Student: The target is a PhiE125 gp8 family phage protein from Burkholderiaceae.

Target sequence: MRIVIQPPAEEAISLATAKTHLRIEDGELDSGGEALLLAAIEAVRQMAEHELIRPLLPQTCMVRADSLTAQLRLWNDVTSVTKVEYRDGNGEEQQFPLDRCSIRDAGTLVLRGDLPKDATGVRVTFACGAWAEPAAVPRSVVQWMLLQLGTLSQVRQSVTYGQTFAVPGPFVGRLLDPFRLVEI

Starting minibinder: SDPHTVYIFYYDKGRLILFPDNTLIIEEYESGKIQEFQLSDDTARRLREYKRNSDDPNIVPIEIDR

Backbone model:
């Protein structure tokens, strides 16, 4: 099971872009409306990450394992490992040396040298992200998120702009297909 | 944040429920669809502060017992 320790510092959809897409004029939202829109932006990123089975932007995650093995699958688009923690046979907290760690195939932790056989409570903290910054996120992925944002925006207010466009579901799904990974 | 306060944001087709651990639940009434997300600390704080500074009747803080 993977836990997000620190979410992305920036979102692929800026507040300004969201307002333009939803035809929200400057000054139209109070602070609460802006907070709700920010929440929707974060939600659609997580929807995209769930669909693609990958982190869109730089973030920090942690996974648990029952033991230290020579190879441990972390996730996708892993850029570095920052900590490998475990409890030894005496129940004491330990860290596995990072200079004996490497990443294979952008997702597999490889541990070198002798491994403690009785290690338990293994926790691996790592950095990951498919794209280094918001501008690098593919336009089709951003478009997919904007379509979801439009659907989700019906949540914030009863005010309608009268010009919602329904895009067929099969077409919308195809926007993600080139970037979709297989769940492991 | 207040560990015992859940914020509920009502709209015409459903509600958003913000929990103390920054979990956001979006529930649609008609479909019964429920989606779960995790908000950043900053966004969750902004939502909570908005209710504390607003008389908006569509946002209801509810205290829960542990």
């Amino acid at each position: 099971m993977r836990i997000v320790i620190q979410p992305p510092a920036e979102e692929a959809i800026s507040l300004a872009t969201a307002k333009t897409h939803l035809r929200i004029e400057d000054g139209e939202l109070d602070s609460g409306g802006e907070a709700l829109l920010l929440a929707a932006i974060e939600a659609v990123r997580q929807m995209a990450e769930h669909e693609l089975i990958r982190p869109l932007l730089p973030q920090t995650c942690m996974v648990r394992a029952d033991s230290l093995t020579a190879q441990l699958r972390l996730w996708n688009d892993v850029t570095s490992v920052t900590k490998v923690e475990y409890r030894d046979g005496n129940g004491e907290e330990q860290q596995f040396p990072l200079d004996r760690c490497s990443i294979r195939d952008a997702g597999t932790l490889v541990l070198r040298g002798d491994l403690p056989k009785d290690a338990t409570g293994v926790r691996v903290t790592f950095a990951c992200g498919a794209w280094a910054e918001p501008a690098a996120v593919p336009r089709s992925v951003v478009q997919w998120m904007l379509l979801q944002l439009g659907t989700l925006s019906q949540v914030r207010q009863s005010v309608t702009y009268g010009q919602t466009f329904a895009v067929p579901g099969p077409f919308v799904g195809r926007l993600l297909d080139p970037f979709r990974l297989v769940e492991i | 944040s207040d560990p015992h306060t859940v914020y509920i944001f009502y709209y015409d087709k459903g509600r958003l429920i913000l929990f103390p651990d920054n979990t956001l639940i979006i529930e649609e009434y008609e479909s019964g669809k429920i989606q779960e997300f995790q908000l950043s600390d900053d966004t969750a704080r902004r939502l909570r502060e908005y209710k504390r500074n607003s008389d908006d009747p569509n946002i209801v803080p509810i205290e829960i017992d542990r």

Every structure here, and every gain, loss or lack of effect, is computed rather than measured.

What happens on changing the binder's leucine 39 to arginine?

Tutor: Leu39 sits in a loop, against target Ala39. The variant is predicted to bind far more weakly, and no reliable binding arrangement emerges. A long, charged side chain probably fits poorly against this small nonpolar spot. The starting sequence remains the working design.

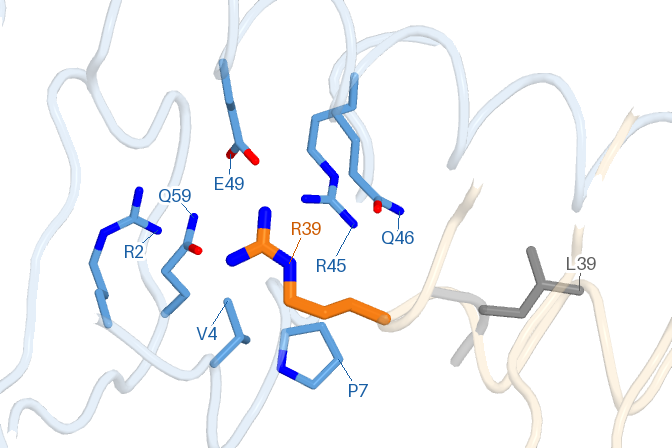
Leucine 39 to arginine, overlaid on the earlier pose near target Arg45, Gln46 and Glu49, with the old side chain gray, the new orange and target residues blue. Here and below, any dashes link polar atoms that lie close in one sampled model; only those that persist from model to model count as bonds in the text.

Student: What about isoleucine 26 to phenylalanine?

Tutor: Ile26, on the third strand, touches target Leu152. Predicted binding is about the same. The ring reaches target Val155 as well as Leu152, but either hydrophobic side chain seems adequate, and Ile26 stays.

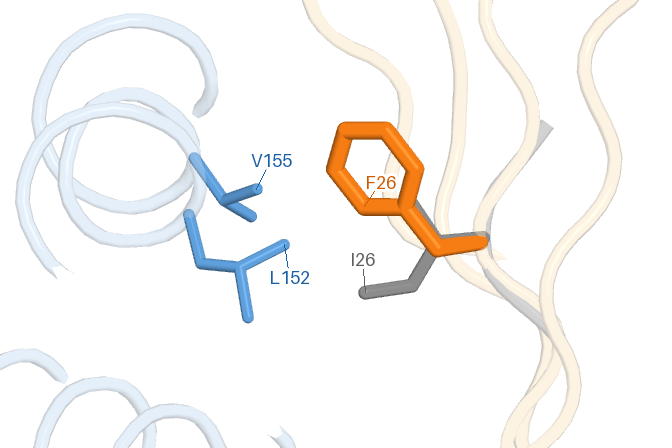
Isoleucine 26 to phenylalanine beside target Leu152 and Val155, with the old binder overlaid on the new pose.

Student: And that change together with histidine 4 to glycine?

Tutor: His4 is a loop residue without lasting target contact, while Ile26 meets target Leu152. Again, predicted binding is essentially unchanged. The binder shifts, Phe26 touches only Leu152, and Gly4 makes no steady contact. Neither change is kept.

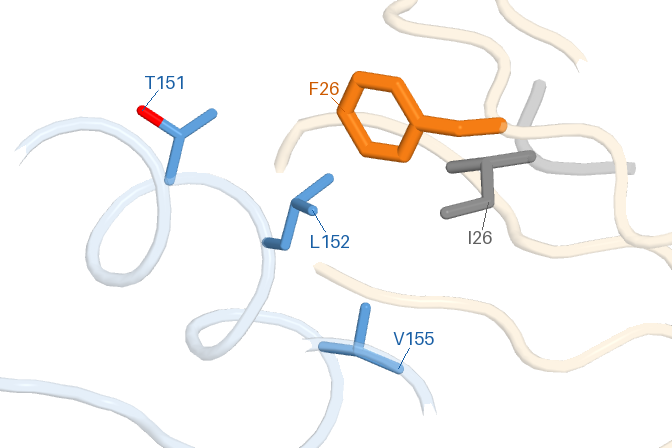
Isoleucine 26 to phenylalanine, with target Thr151, Leu152 and Val155.

Student: What does tyrosine 11 to leucine do?

Tutor: Tyr11, on the first strand, rests against target Val155. This variant is predicted to bind more tightly and becomes the working design. Leu11 touches target Val155 and Arg156, binder Asp12 meets target Gln157, and binder Lys13 forms a backbone-to-backbone hydrogen bond with Val155. The smaller side chain may let the neighboring loop settle against the target.

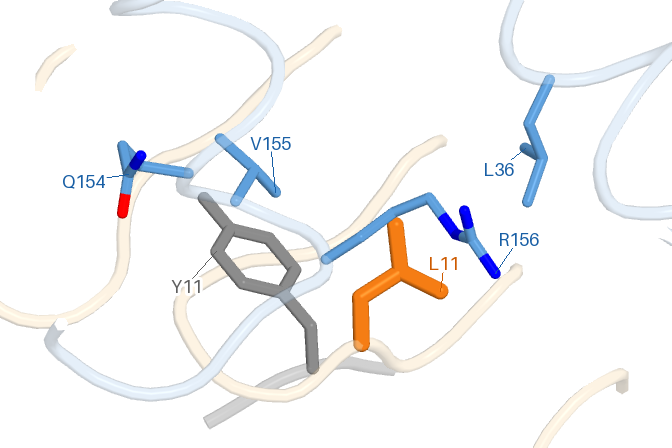
Tyrosine 11 to leucine, with target Leu36, Gln154, Val155 and Arg156.

Student: How about threonine 5 to isoleucine with lysine 13 to glycine?

Tutor: Thr5, on the first strand, has no steady target contact; Lys13 lies against target Val155 besides bonding to its backbone. The pair is predicted to bind more tightly, and both are kept. Gly13 retains the hydrogen bond without the packing, Ile5 stays off the interface, and binder Thr43 loses its packing against target Glu42. Glycine may ease the loop's backbone geometry, but neither change can be credited alone.

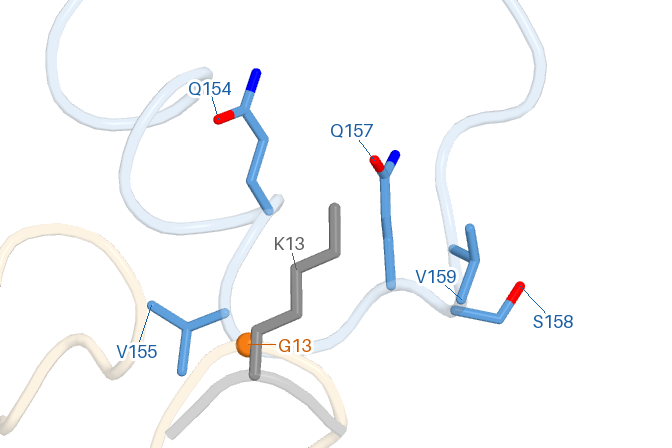
Lysine 13 to glycine, near target Val155, Gln157 and Ser158.

Student: And proline 3 to glutamate?

Tutor: Pro3 lies in a loop with no lasting hold on the target. The variant is predicted to bind more tightly, so Glu3 joins the working design. It makes no steady contact either, although the binder repositions and its Asp12 gains a hydrogen bond to target Ser158. Any effect appears indirect.

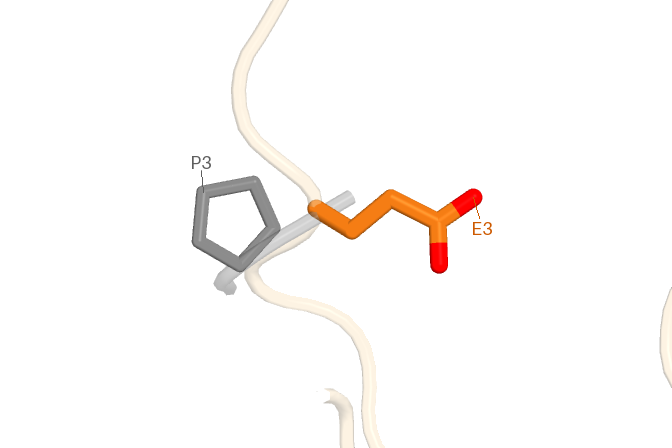
Proline 3 to glutamate, with the old binder overlaid on the new pose.

Student: What comes of glutamate 28 to phenylalanine plus aspartate 65 to arginine?

Tutor: Glu28, on the third strand, touches target Val155; the loop residue Asp65 has no steady partner there. This combination is predicted to bind much more weakly and is dropped. Phe28 meets target Met47 and Leu152 instead, while Arg65 remains unengaged. Binder Phe37 gains target His50, but Leu11 loses target Arg156 and Asp12 loses target Ser158. The new ring may draw the binder away from those contacts, though the charge reversal could also matter.

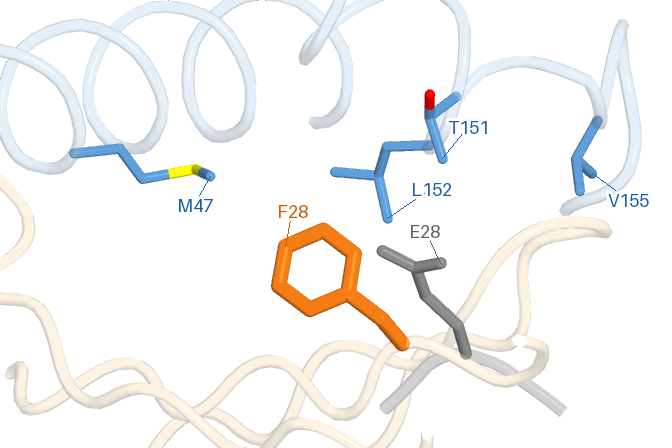
Glutamate 28 to phenylalanine, with target Met47, Leu152 and Val155.

Student: What about phenylalanine 9 to methionine?

Tutor: Phe9, on the first strand, makes no consistent target contact. With methionine, the design is predicted to bind more weakly, so the change is not adopted. Met9 only grazes target Leu36, and binder Thr43 regains packing against target Glu42 as the pose moves. These contacts do not explain the loss.

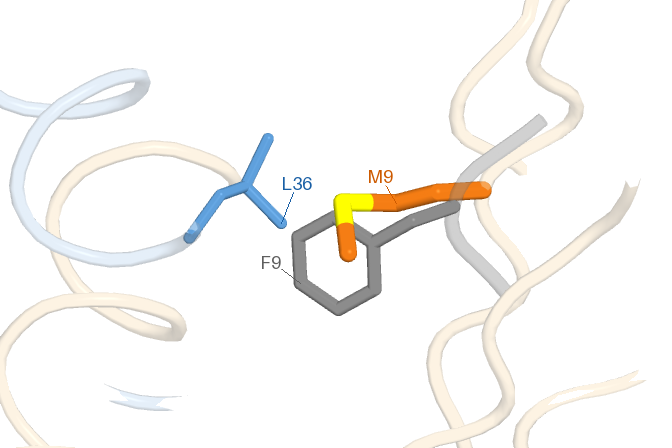
Phenylalanine 9 to methionine, beside target Leu36.

Student: And phenylalanine 37 to methionine?

Tutor: Phe37, on the fourth strand, covers Ala43, Gln46 and Met47 of a target helix. The variant is predicted to bind far more weakly, and Phe37 stays. Met37 touches the same residues, but the binder shifts. Its Ile26 and Gln35 reach target Met47, Leu11 trades target Val155 and Arg156 for Leu152, and Asp12 loses its hydrogen bond to target Ser158. A rigid ring probably sets the binder's orientation better than a flexible chain.

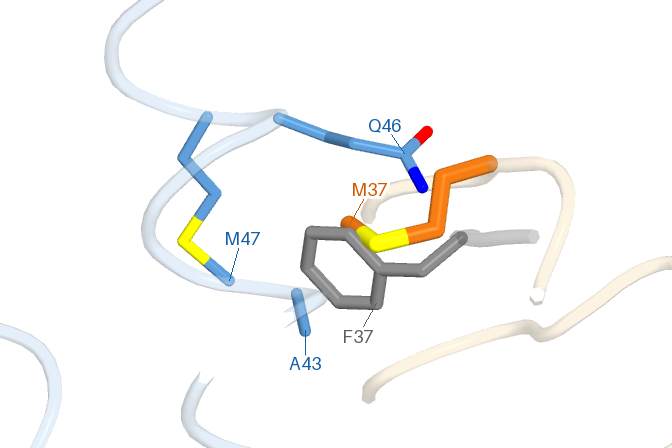
Phenylalanine 37 to methionine, with target Ala43, Gln46 and Met47.

Student: How does phenylalanine 37 to arginine compare?

Tutor: It replaces the same ring over target Ala43, Gln46 and Met47, and is predicted to bind much more weakly than the working design. No convincing complex is modelled, and the change is discarded. Burying a charge on this largely nonpolar patch is probably costly, on top of losing the ring.

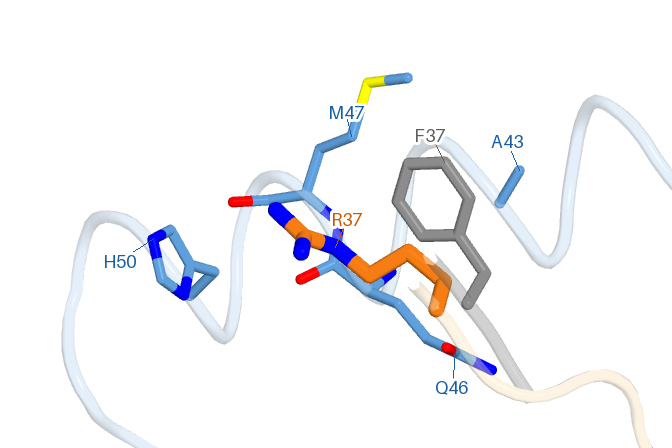
Phenylalanine 37 to arginine, with target Ala43, Gln46, Met47 and His50.

Student: What about arginine 15 to tryptophan with threonine 43 to tyrosine?

Tutor: Arg15, on the second strand, brushes target Val155, Pro168 and Phe171. Thr43, in the binder's helix, sits against target Leu38 and Ala39 and hydrogen-bonds to Glu42. The variant is predicted to bind far more weakly, with no dependable placement, so neither is kept. Tyrosine may be too large for threonine's niche, but the tryptophan could also be responsible.

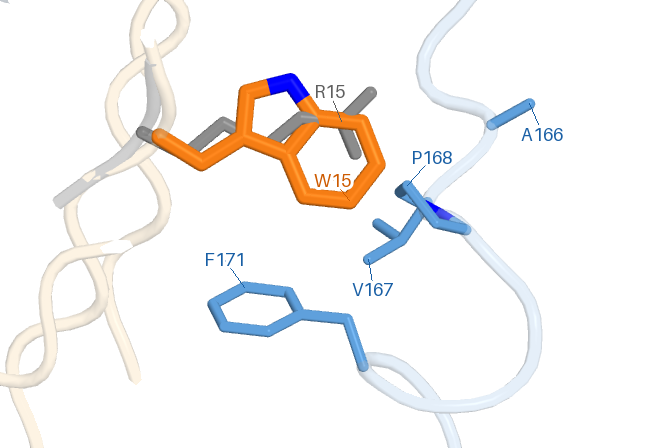
Arginine 15 to tryptophan, overlaid on the earlier pose near target Pro168 and Phe171.

Student: And leucine 11 to tyrosine with aspartate 12 to tryptophan?

Tutor: Leu11 contacts target Val155 and Arg156, while Asp12, in the adjoining loop, touches and hydrogen-bonds to target Ser158. Predicted to bind more weakly, this variant is set aside. Tyr11 keeps only Val155, Trp12 moves to target Val159, and binder Phe37 picks up target His50. The result fits the earlier preference for leucine, although losing aspartate's hydrogen bond may contribute.

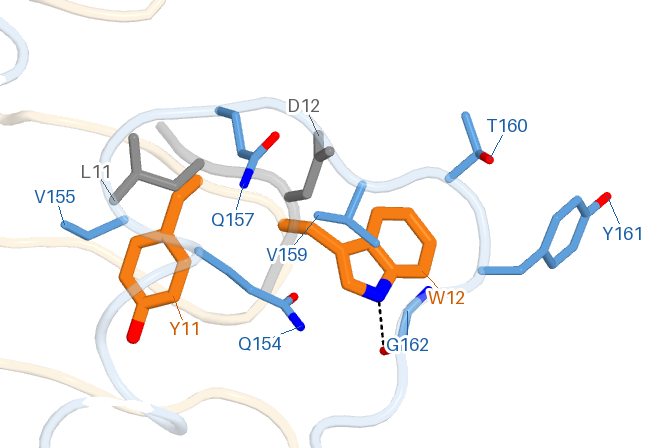
Leucine 11 to tyrosine and aspartate 12 to tryptophan, near target Val155, Gln157 and Val159.

Student: What happens with phenylalanine 9 to methionine plus lysine 51 to phenylalanine?

Tutor: Neither Phe9 nor the helix residue Lys51 steadily touches the target. This variant is predicted to bind more tightly, and both changes enter the working design. Met9 and binder Tyr50 now lie against target Leu36, and packing against target Glu42 passes from binder Leu39 to Thr43. Phe51 has no steady target contact. Since Met9 alone is unfavorable, Phe51 makes the difference in this pairing, perhaps by adjusting how the helix sits.

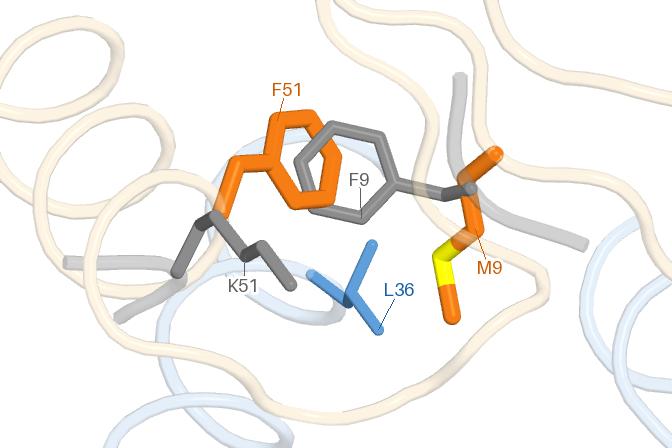
Phenylalanine 9 to methionine and lysine 51 to phenylalanine, with target Leu36.

Student: What about aspartate 12 to glutamate?

Tutor: Asp12 now rests against target Ser158. The variant is predicted to bind about as tightly. Glu12 just skims target Val155, suggesting that the Ser158 contact is dispensable here. Asp12 stays.

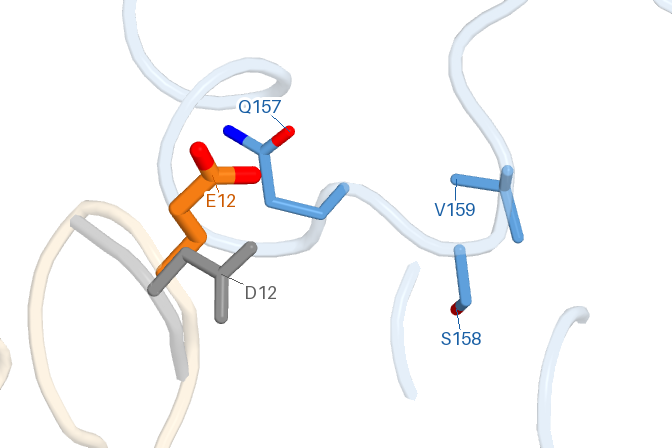
Aspartate 12 to glutamate, near target Gln157, Ser158 and Val159.

Student: And glutamate 28 to aspartate with leucine 47 to arginine?

Tutor: Glu28 touches target Val155, and Leu47, in the binder's helix, nestles against target Ala35 and Leu36. The pair is predicted to bind far more weakly and is not kept. No trustworthy pose emerges. A charge on that hydrophobic patch is a likely cause, though shortening Glu28 is not tested separately.

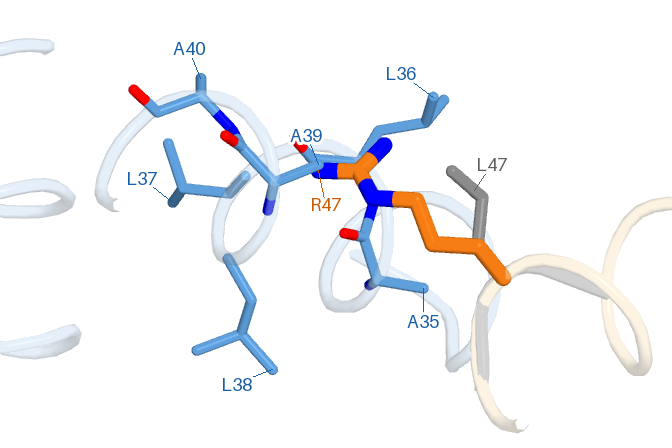
Leucine 47 to arginine, overlaid on the earlier pose near target Ala35, Leu36 and Ala39.

Student: Which design comes out best overall?

Tutor: The working design carrying Glu3, Ile5, Met9, Leu11, Gly13 and Phe51. Its interface is modelled with confidence, and it is predicted to bind far more tightly than the start.

Final sequence: SDEHIVYIMYLDGGRLILFPDNTLIIEEYESGKIQEFQLSDDTARRLREYFRNSDDPNIVPIEIDR

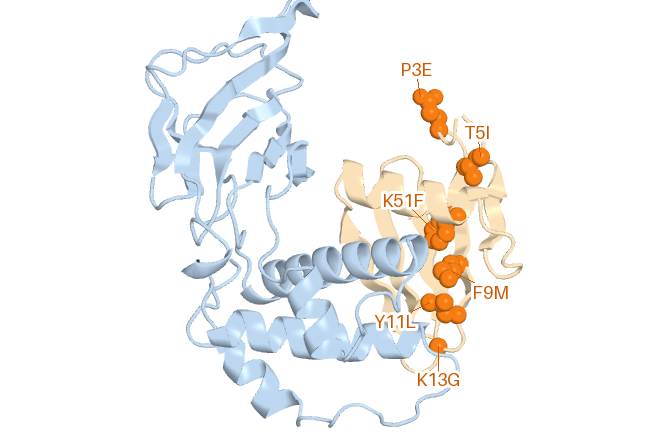
The final complex, with the target pale blue, the binder pale orange and side chains that differ from the start as orange spheres.

Student: So what does this target want from a binder?

Tutor: The predictions favor nonpolar cover for the target's helical surface: an aromatic ring at binder position 37 over Ala43, Gln46 and Met47, and leucines at 39 and 47 against Ala39, Ala35 and Leu36. Alongside these, binder Ser40 and Thr43 hydrogen-bond to target Glu42, and the backbone hydrogen bond between binder Gln38 and target Gln46 persists.

Near target Leu152 and Val155, they favor a hydrophobic residue at binder position 26, leucine over tyrosine at 11, and a backbone hydrogen bond from 13. Met9 is favored when paired with Phe51, and Glu3 suggests that positions outside the interface matter too. They disfavor arginine at 37 or 39 and methionine at 37. Arginine at 47 and bulky rings at 12, 15, 28 or 43 also look risky, though that evidence comes only from paired changes.